The target is the anti-anti-sigma factor of Planctomicrobium piriforme.

Target sequence: MTGMQSSFFEVQQHGDVALLVLTPDRMTEEENLEQLDRDWVALTDTYQIRHIVLDLSAVQYMTSAAIAKLIALHRRLVRNEGQLVLCSLQPEVTGTLATSHLLSYFKVAGTPAEALALYA

Starting minibinder sequence: NDDDDEDERREEWYEESMELIEKWLEIIEDPKSSKRLSIFLIELAAGLIVILMDDVDEDGDEEKRDEVKDLAERLAKQYRKLAAQ

Modelled complex:
Amino acid sequence: MTGMQSSFFEVQQHGDVALLVLTPDRMTEEENLEQLDRDWVALTDTYQIRHIVLDLSAVQYMTSAAIAKLIALHRRLVRNEGQLVLCSLQPEVTGTLATSHLLSYFKVAGTPAEALALYA
Amino acid sequence: NDDDDEDERREEWYEESMELIEKWLEIIEDPKSSKRLSIFLIELAAGLIVILMDDVDEDGDEEKRDEVKDLAERLAKQYRKLAAQ
């Protein structure tokens, strides 16, 4: 995975778990979301990553399009016998997921350490 | 073994996704829901339906294809109702 670069997240390897720290504070622009999705596809298809923790600590807001990309990532990981864990949700993002009934759909932890512990 | 686990996970994902779209459609169809929330959920449901349809077409499952098409038709009806307001 050392060759993987993205404008939208930093990668930290924790054994076979990839911790992705999202860098944008707003996940709104369609062209950026399409590139983010392509970067996630590369992780799952090219680098064969199956275990992801997605750290949303920088993310203040997500559109429906951004959430659809999260769902697509979840589906690709499930298809590859893997798992997605979200962590560090800010209040507005938590509220958006709650009103969309997605808090129980995704696996969510408070912190990256707690999320990584789910893979232990 | 891996094949049994994979089939079980894909079936669970399909069922969860169908239930989620049904829940969103109930909100969209509720006249008390705000237009902003309904549009947000319509867009989200459309995205998930595309993912589901691609998955179902890959599997060749005619029954699931019909189920997803029924949800897509309900969604399109609600979108047209909202656009007419």

All structures and binding effects here are predictions from modelled interfaces, not measurements.

## Design 1: L44F

The baseline, meaning the best design so far, is initially the starting sequence. Leu44, in its second helix, rests against the target's Ile67 and Ala68. Is L44F predicted to make this binder stickier?

Result: No, less sticky. Phe44 meets target Ser64, Ile67, Ser100 and Leu102, while the binder's Phe40 trades Thr63, Ser64 and Ile67 for Thr99. The larger ring probably fits this spot poorly and disturbs its neighbour.

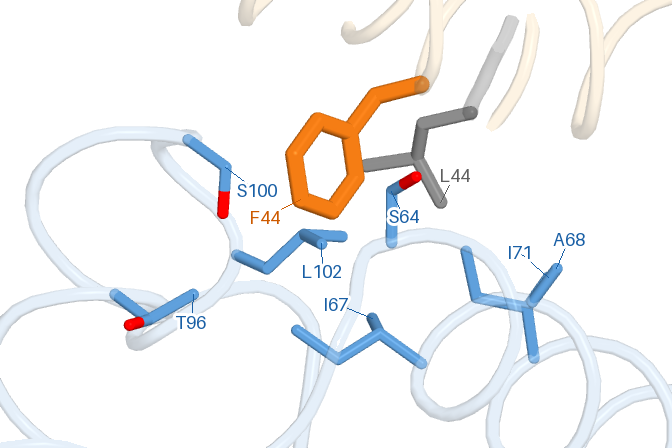
L44F with the old side chain in gray, the new in orange and target residues, including Ser64, Ile67 and Leu102, in blue. Here and below, any dashes link polar atoms that lie close in one sampled model; some don't hold up in repeat predictions, and the text doesn't count them.

## Design 2: R9S

Arg9, in the binder's first helix, lies against target Glu81 and hydrogen-bonds to its backbone. Might the R9S variant be expected to bind more poorly?

Result: No; binding should be similar. Ser9 gives up Glu81 and only grazes target Val78. The arginine's contacts apparently contribute little, perhaps because water competes for such polar groups.

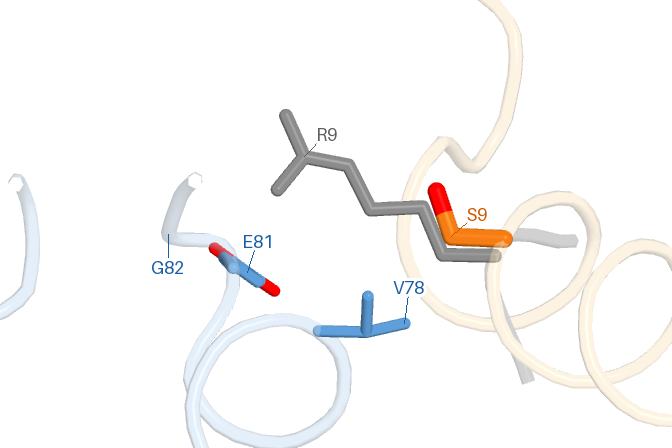
R9S beside target Val78, Glu81 and Gly82.

## Design 3: L20N

Leu20, in the binder's first helix, nestles among target loop residues His101, Leu102 and Tyr105. Does L20N weaken or strengthen the predicted association?

Result: It weakens it greatly. Asn20 hardly reaches those residues. A short, polar amide is probably a poor replacement for leucine against a patch of rings and hydrocarbon.

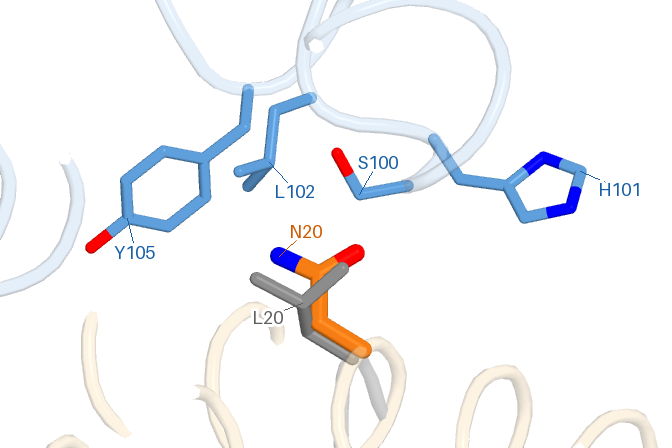
L20N with target His101, Leu102 and Tyr105.

## Design 4: F40L

Phe40, in the binder's second helix, covers target Thr63, Ser64, Ile67 and Thr96. Does F40L make the binder stickier in the model?

Result: No, about equally sticky. Leu40 just brushes target Ser64 and Thr99, and the binder's Leu44 loses Ala68. Binder Glu6 and Ser17 gain contact with target Glu81 and Tyr105, respectively. These gains may compensate, or the ring may matter less than its reach suggests.

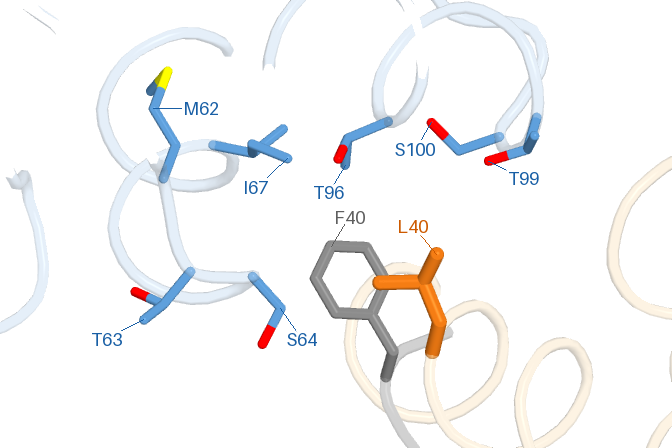
F40L near target Thr63, Ser64, Ile67, Thr96 and Thr99.

## Design 5: L44M

L44M replaces the binder leucine that touches target Ile67 and Ala68 with a longer, unbranched side chain. Might this variant be expected to bind more poorly?

Result: Yes, poorer binding is expected. Met44 contacts target Ser64, Ile67 and Leu102 but leaves Ala68. Since phenylalanine also falls short, hydrophobicity alone seems insufficient here, and leucine's compact, branched shape probably matters.

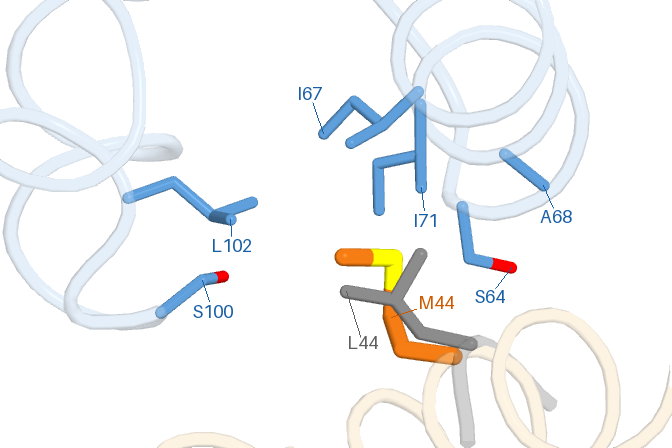
L44M with target Ser64, Ile67, Ala68 and Leu102.

## Design 6: L48W

Leu48, in the binder's second helix, makes only glancing contact with target Ile71. Does L48W weaken or strengthen the modelled association?

Result: It does neither. Trp48 lies against target Ile71, Leu102 and Tyr105, so there is evidently room for a large ring. The contacts do not explain why the extra coverage brings no benefit.

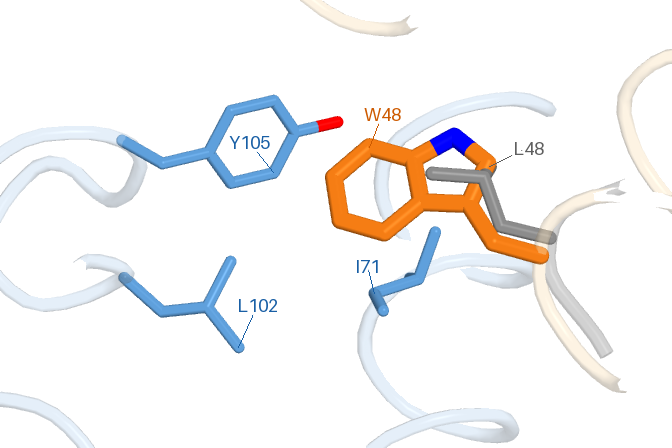
L48W with target Ile71, Leu102 and Tyr105.

## Design 7: I27D

Ile27, in the binder's first helix, only skims target His101. Is I27D predicted to make the binder stickier?

Result: Yes, stickier, and I27D enters the baseline. Asp27 hydrogen-bonds to target His101, and the binder's Glu6 comes to touch target Glu81. A carboxylate is a good acceptor for a histidine ring's NH, so the gain plausibly comes from exchanging an underused hydrophobic group for a specific polar partner.

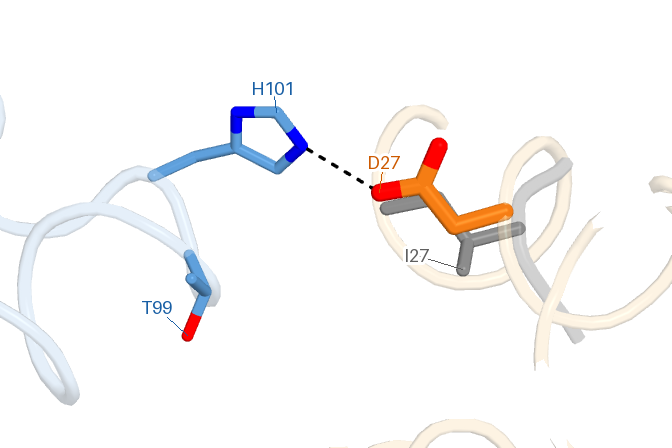
I27D beside target Thr99 and His101.

## Design 8: L52M

Leu52, in the binder's second helix, has no lasting contact with the target. Might L52M be expected to impair binding?

Result: No; binding should be similar. Met52 finds no steady partner either. Swapping similar hydrophobic side chains outside the contact surface probably changes little that the target encounters.

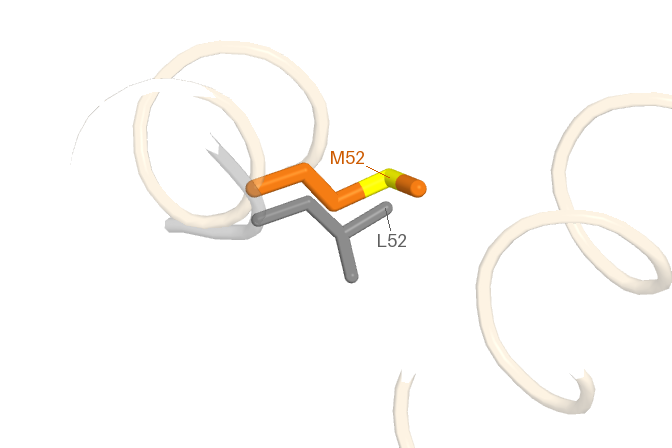
L52M, with no target residue close enough to be drawn.

## Design 9: L44Q

L44Q puts an amide in place of the binder leucine beside target Ile67 and Ala68. Does it weaken or strengthen the predicted association?

Result: It weakens it greatly. Gln44 touches target Ser64 and Ile67, and the binder's Phe40 slips off Thr63 and Ile67. Glutamine lacks leucine's shape, as phenylalanine and methionine do, and probably pays a further price for shedding water next to a nonpolar surface.

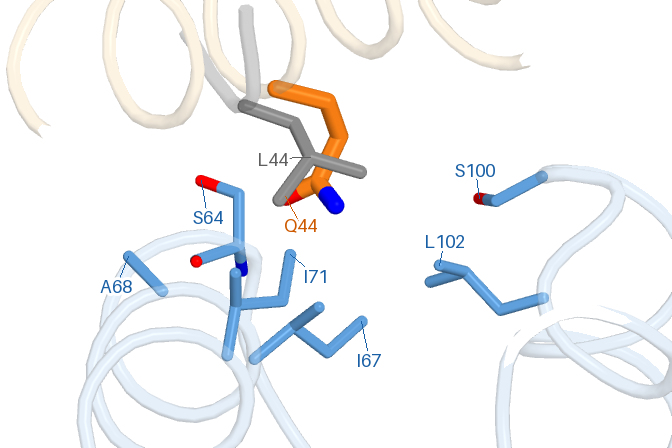
L44Q with target Ser64, Ile67 and Ala68.

## Design 10: I51M

Ile51, in the binder's second helix, sits against the target helix bearing Ile71, Ala72 and Arg75. Is I51M predicted to make the binder stickier?

Result: Yes, stickier, and I51M joins I27D in the baseline. Met51 touches the same target residues. Elsewhere, binder Arg9 reaches target Val78, Ser17 hydrogen-bonds to Tyr105, and Leu44 meets Ser64. Flexible methionine may let the helices settle together more comfortably, although its own contacts do not explain the gain.

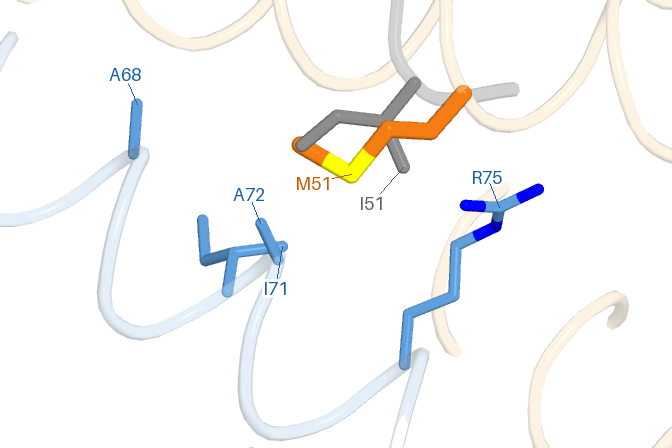
I51M with target Ile71, Ala72 and Arg75.

## Design 11: L41I

Leu41, in the binder's second helix, leans on target Ser100. Might the L41I variant be expected to bind more poorly?

Result: No; binding should be similar. Ile41 keeps that contact. Binder Trp13 and Leu44 pick up target His74 and Ala68, respectively, while Phe40 loses Thr63. Either isomer seems adequate for covering a small serine.

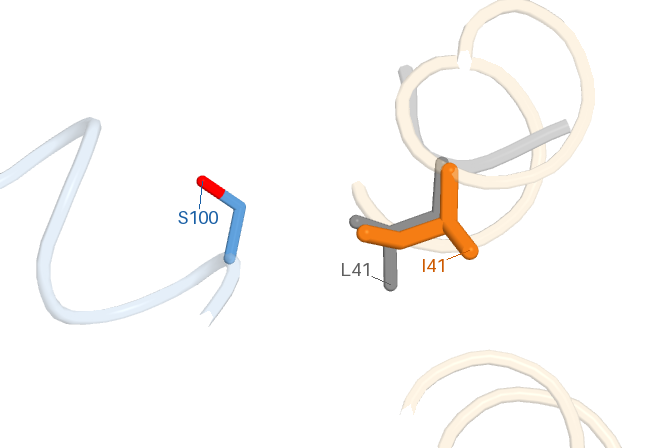
L41I beside target Ser100.

## Design 12: K23R

Lys23, in the binder's first helix, runs alongside target His101. Does K23R weaken or strengthen the computed association?

Result: It does neither. Arg23 stays against His101 and adds a hydrogen bond to it. That histidine already has a partner in the binder's Asp27, which may leave little to gain from another.

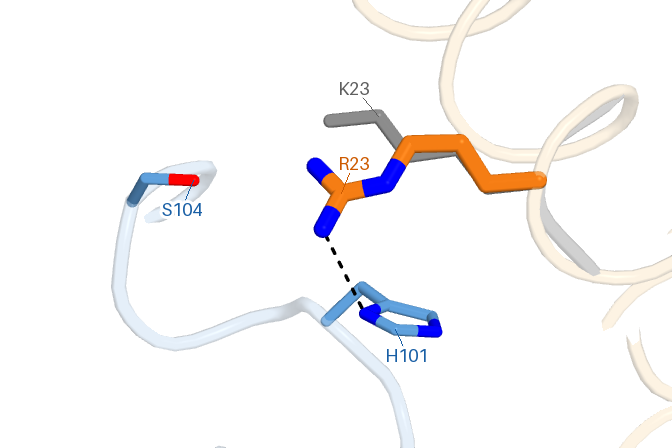
K23R with target His101 and Ser104.

## Design 13: L20H

L20H brings a polar ring to the binder position where leucine meets target His101, Leu102 and Tyr105. Is it predicted to make the binder stickier?

Result: No, far less sticky. His20 keeps those neighbours and even hydrogen-bonds to the backbone of His101. However, binder Ser17 loses its bond to target Tyr105, and Trp13 leaves Val78. Together with L20N, this suggests that the patch needs a nonpolar side chain, and that a hydrogen bond cannot make up for losing one.

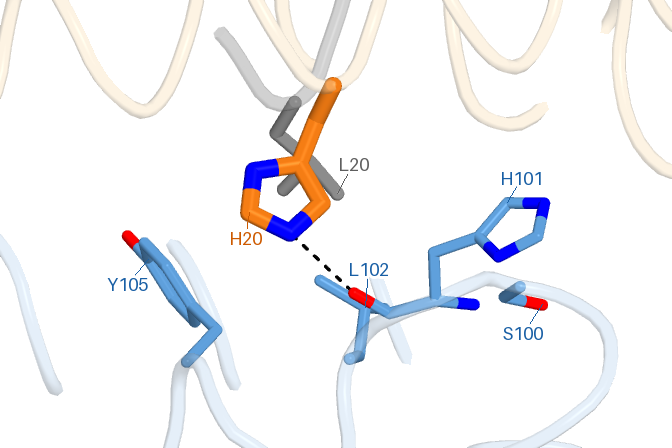
L20H with target His101, Leu102 and Tyr105.

## Design 14: L44Q

With Asp27 and Met51 both in the baseline, the binder's Leu44 contacts target Ser64 and Ile67. Might L44Q be expected to bind more poorly in this setting?

Result: Yes, poorer binding is expected, though the drop is smaller than in design 9. Gln44 retains both neighbours and hydrogen-bonds to the Ser64 backbone, while binder Phe40 loses target Thr63 and Arg9 loses Val78. The new bond may soften the penalty, but leucine still appears to suit the site better.

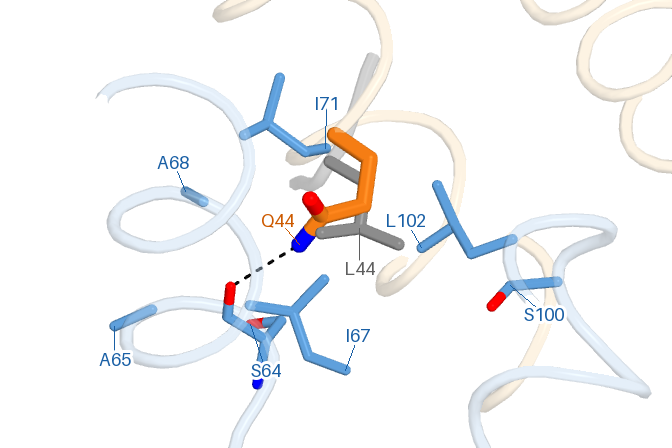
L44Q near target Ser64, Ala65, Ile67 and Ala68.

## Design 15: W13Q

Trp13, in the binder's first helix, lies against target Arg75 and Val78 and hydrogen-bonds to Tyr105. Does W13Q weaken or strengthen the predicted association?

Result: It strengthens it, and W13Q is added to the baseline. Gln13 stays against target Arg75 and hydrogen-bonds to its backbone and to Arg79. Binder Ser17 now bonds to Arg75, and Leu48 touches it too. Binder Arg9 exchanges its contacts with target Val78 and Gly82 for a salt bridge with Glu81, and Glu6 no longer sits close to that like-charged glutamate. A slim amide that can both donate and accept hydrogen bonds probably suits this arginine-rich surface better than a bulky indole.

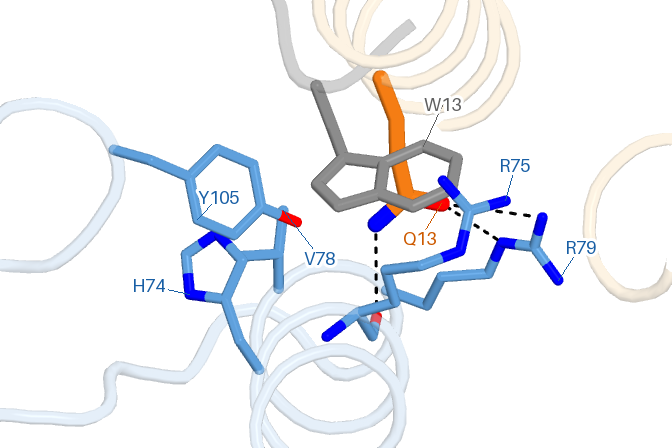
W13Q with target Arg75, Val78, Arg79 and Tyr105.

## Design 16: L52M

In the baseline carrying Gln13, the binder's Leu52 makes faint contact with target Arg75. Is L52M predicted to make this binder stickier?

Result: No, about equally sticky. Met52 also just skims Arg75, although the neighbouring Met51 regains contact with that arginine. Position 52 still seems too peripheral for this swap to matter.

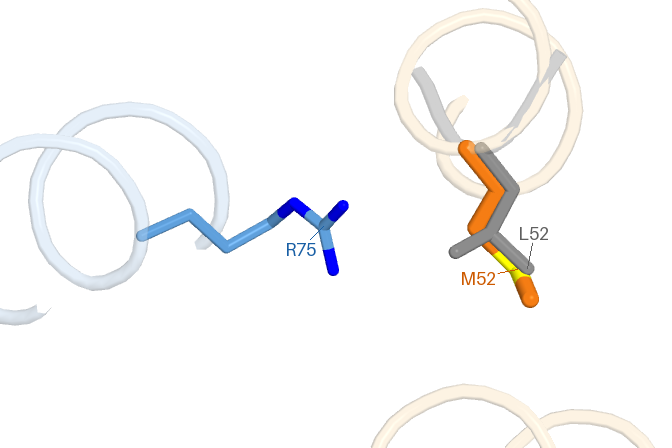
L52M beside target Arg75.

## Design 17: E16A

Glu16, in the binder's first helix, rests against target Tyr105. Might the E16A variant be expected to bind more poorly?

Result: No; binding should be similar. Ala16 has no steady target contact, while binder Gln13 settles against target Arg79 and Met51 against Arg75. A charged side chain touching a tyrosine ring probably adds little, or these small adjustments offset its loss.

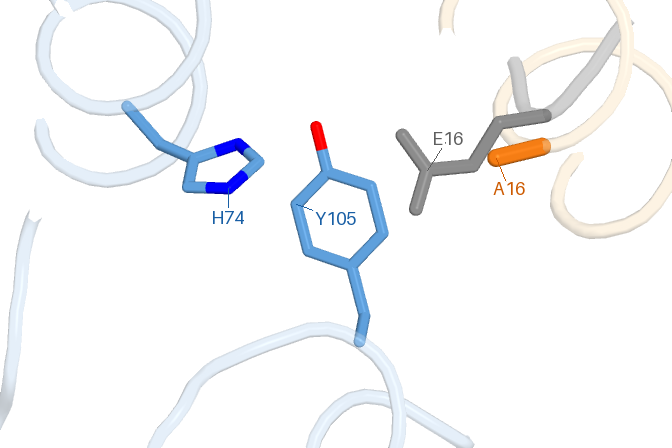
E16A near target His74 and Tyr105.

## Design 18: L37F

Leu37, in the binder's second helix, is only just within reach of target Thr99. Does L37F weaken or strengthen the modelled association?

Result: It does neither. Phe37 makes fuller contact with Thr99, and the binder's Leu44 touches target Ala68. A small, partly polar threonine probably offers an aromatic ring too little nonpolar surface to make a difference.

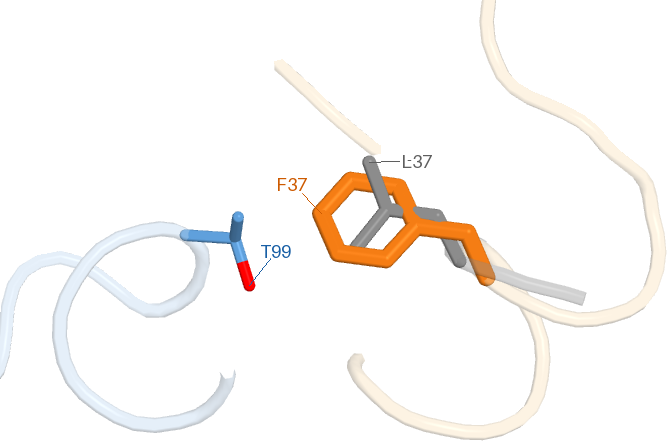
L37F beside target Thr99.

## What this target wants from a binder

The best design is design 15, carrying W13Q, I27D and I51M. It is predicted to bind far better than the starting sequence, and its interface is modelled with confidence.

Final sequence: NDDDDEDERREEQYEESMELIEKWLEDIEDPKSSKRLSIFLIELAAGLIVMLMDDVDEDGDEEKRDEVKDLAERLAKQYRKLAAQ

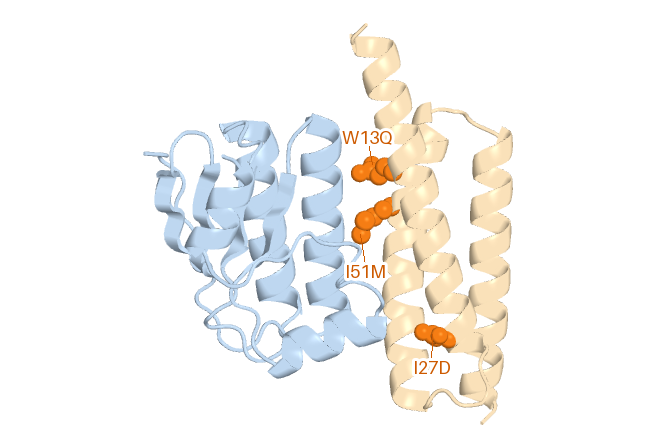
The whole final complex, with the target in pale blue, the binder in pale orange and the side chains that differ from the start as orange spheres.

The predictions favor a well-fitted hydrophobic centre. Binder Leu20 meets target His101, Leu102 and Tyr105, and binder Leu44 meets Ser64 and Ile67. These are the most sensitive positions tested: polar replacements are unfavorable at both, and position 44 also prefers leucine to methionine or phenylalanine. At position 51, methionine is favored over isoleucine, ending up against target Ala68 and Ala72. The binder's Trp24 touches target Ile71 and Leu102 and hydrogen-bonds to the Ser100 backbone, but its importance is untested.

Around that centre, the predictions favor polar groups matched to particular partners: aspartate at binder position 27 for target His101, and glutamine at 13 for Arg75 and Arg79. Binder Asp55 forms salt bridges with those arginines and Glu43 hydrogen-bonds to target Ser64, though neither is varied here. Binder positions 9, 16, 23, 37, 40, 41, 48 and 52 tolerate the substitutions tried without improving.

The things to avoid are polar side chains at 20 and 44, a change of shape at 44, and reliance on extra contact for its own sake. Larger rings at 37 and 48 bring no predicted gain, and a new hydrogen bond helps in these models only where the side chain also suits its surroundings.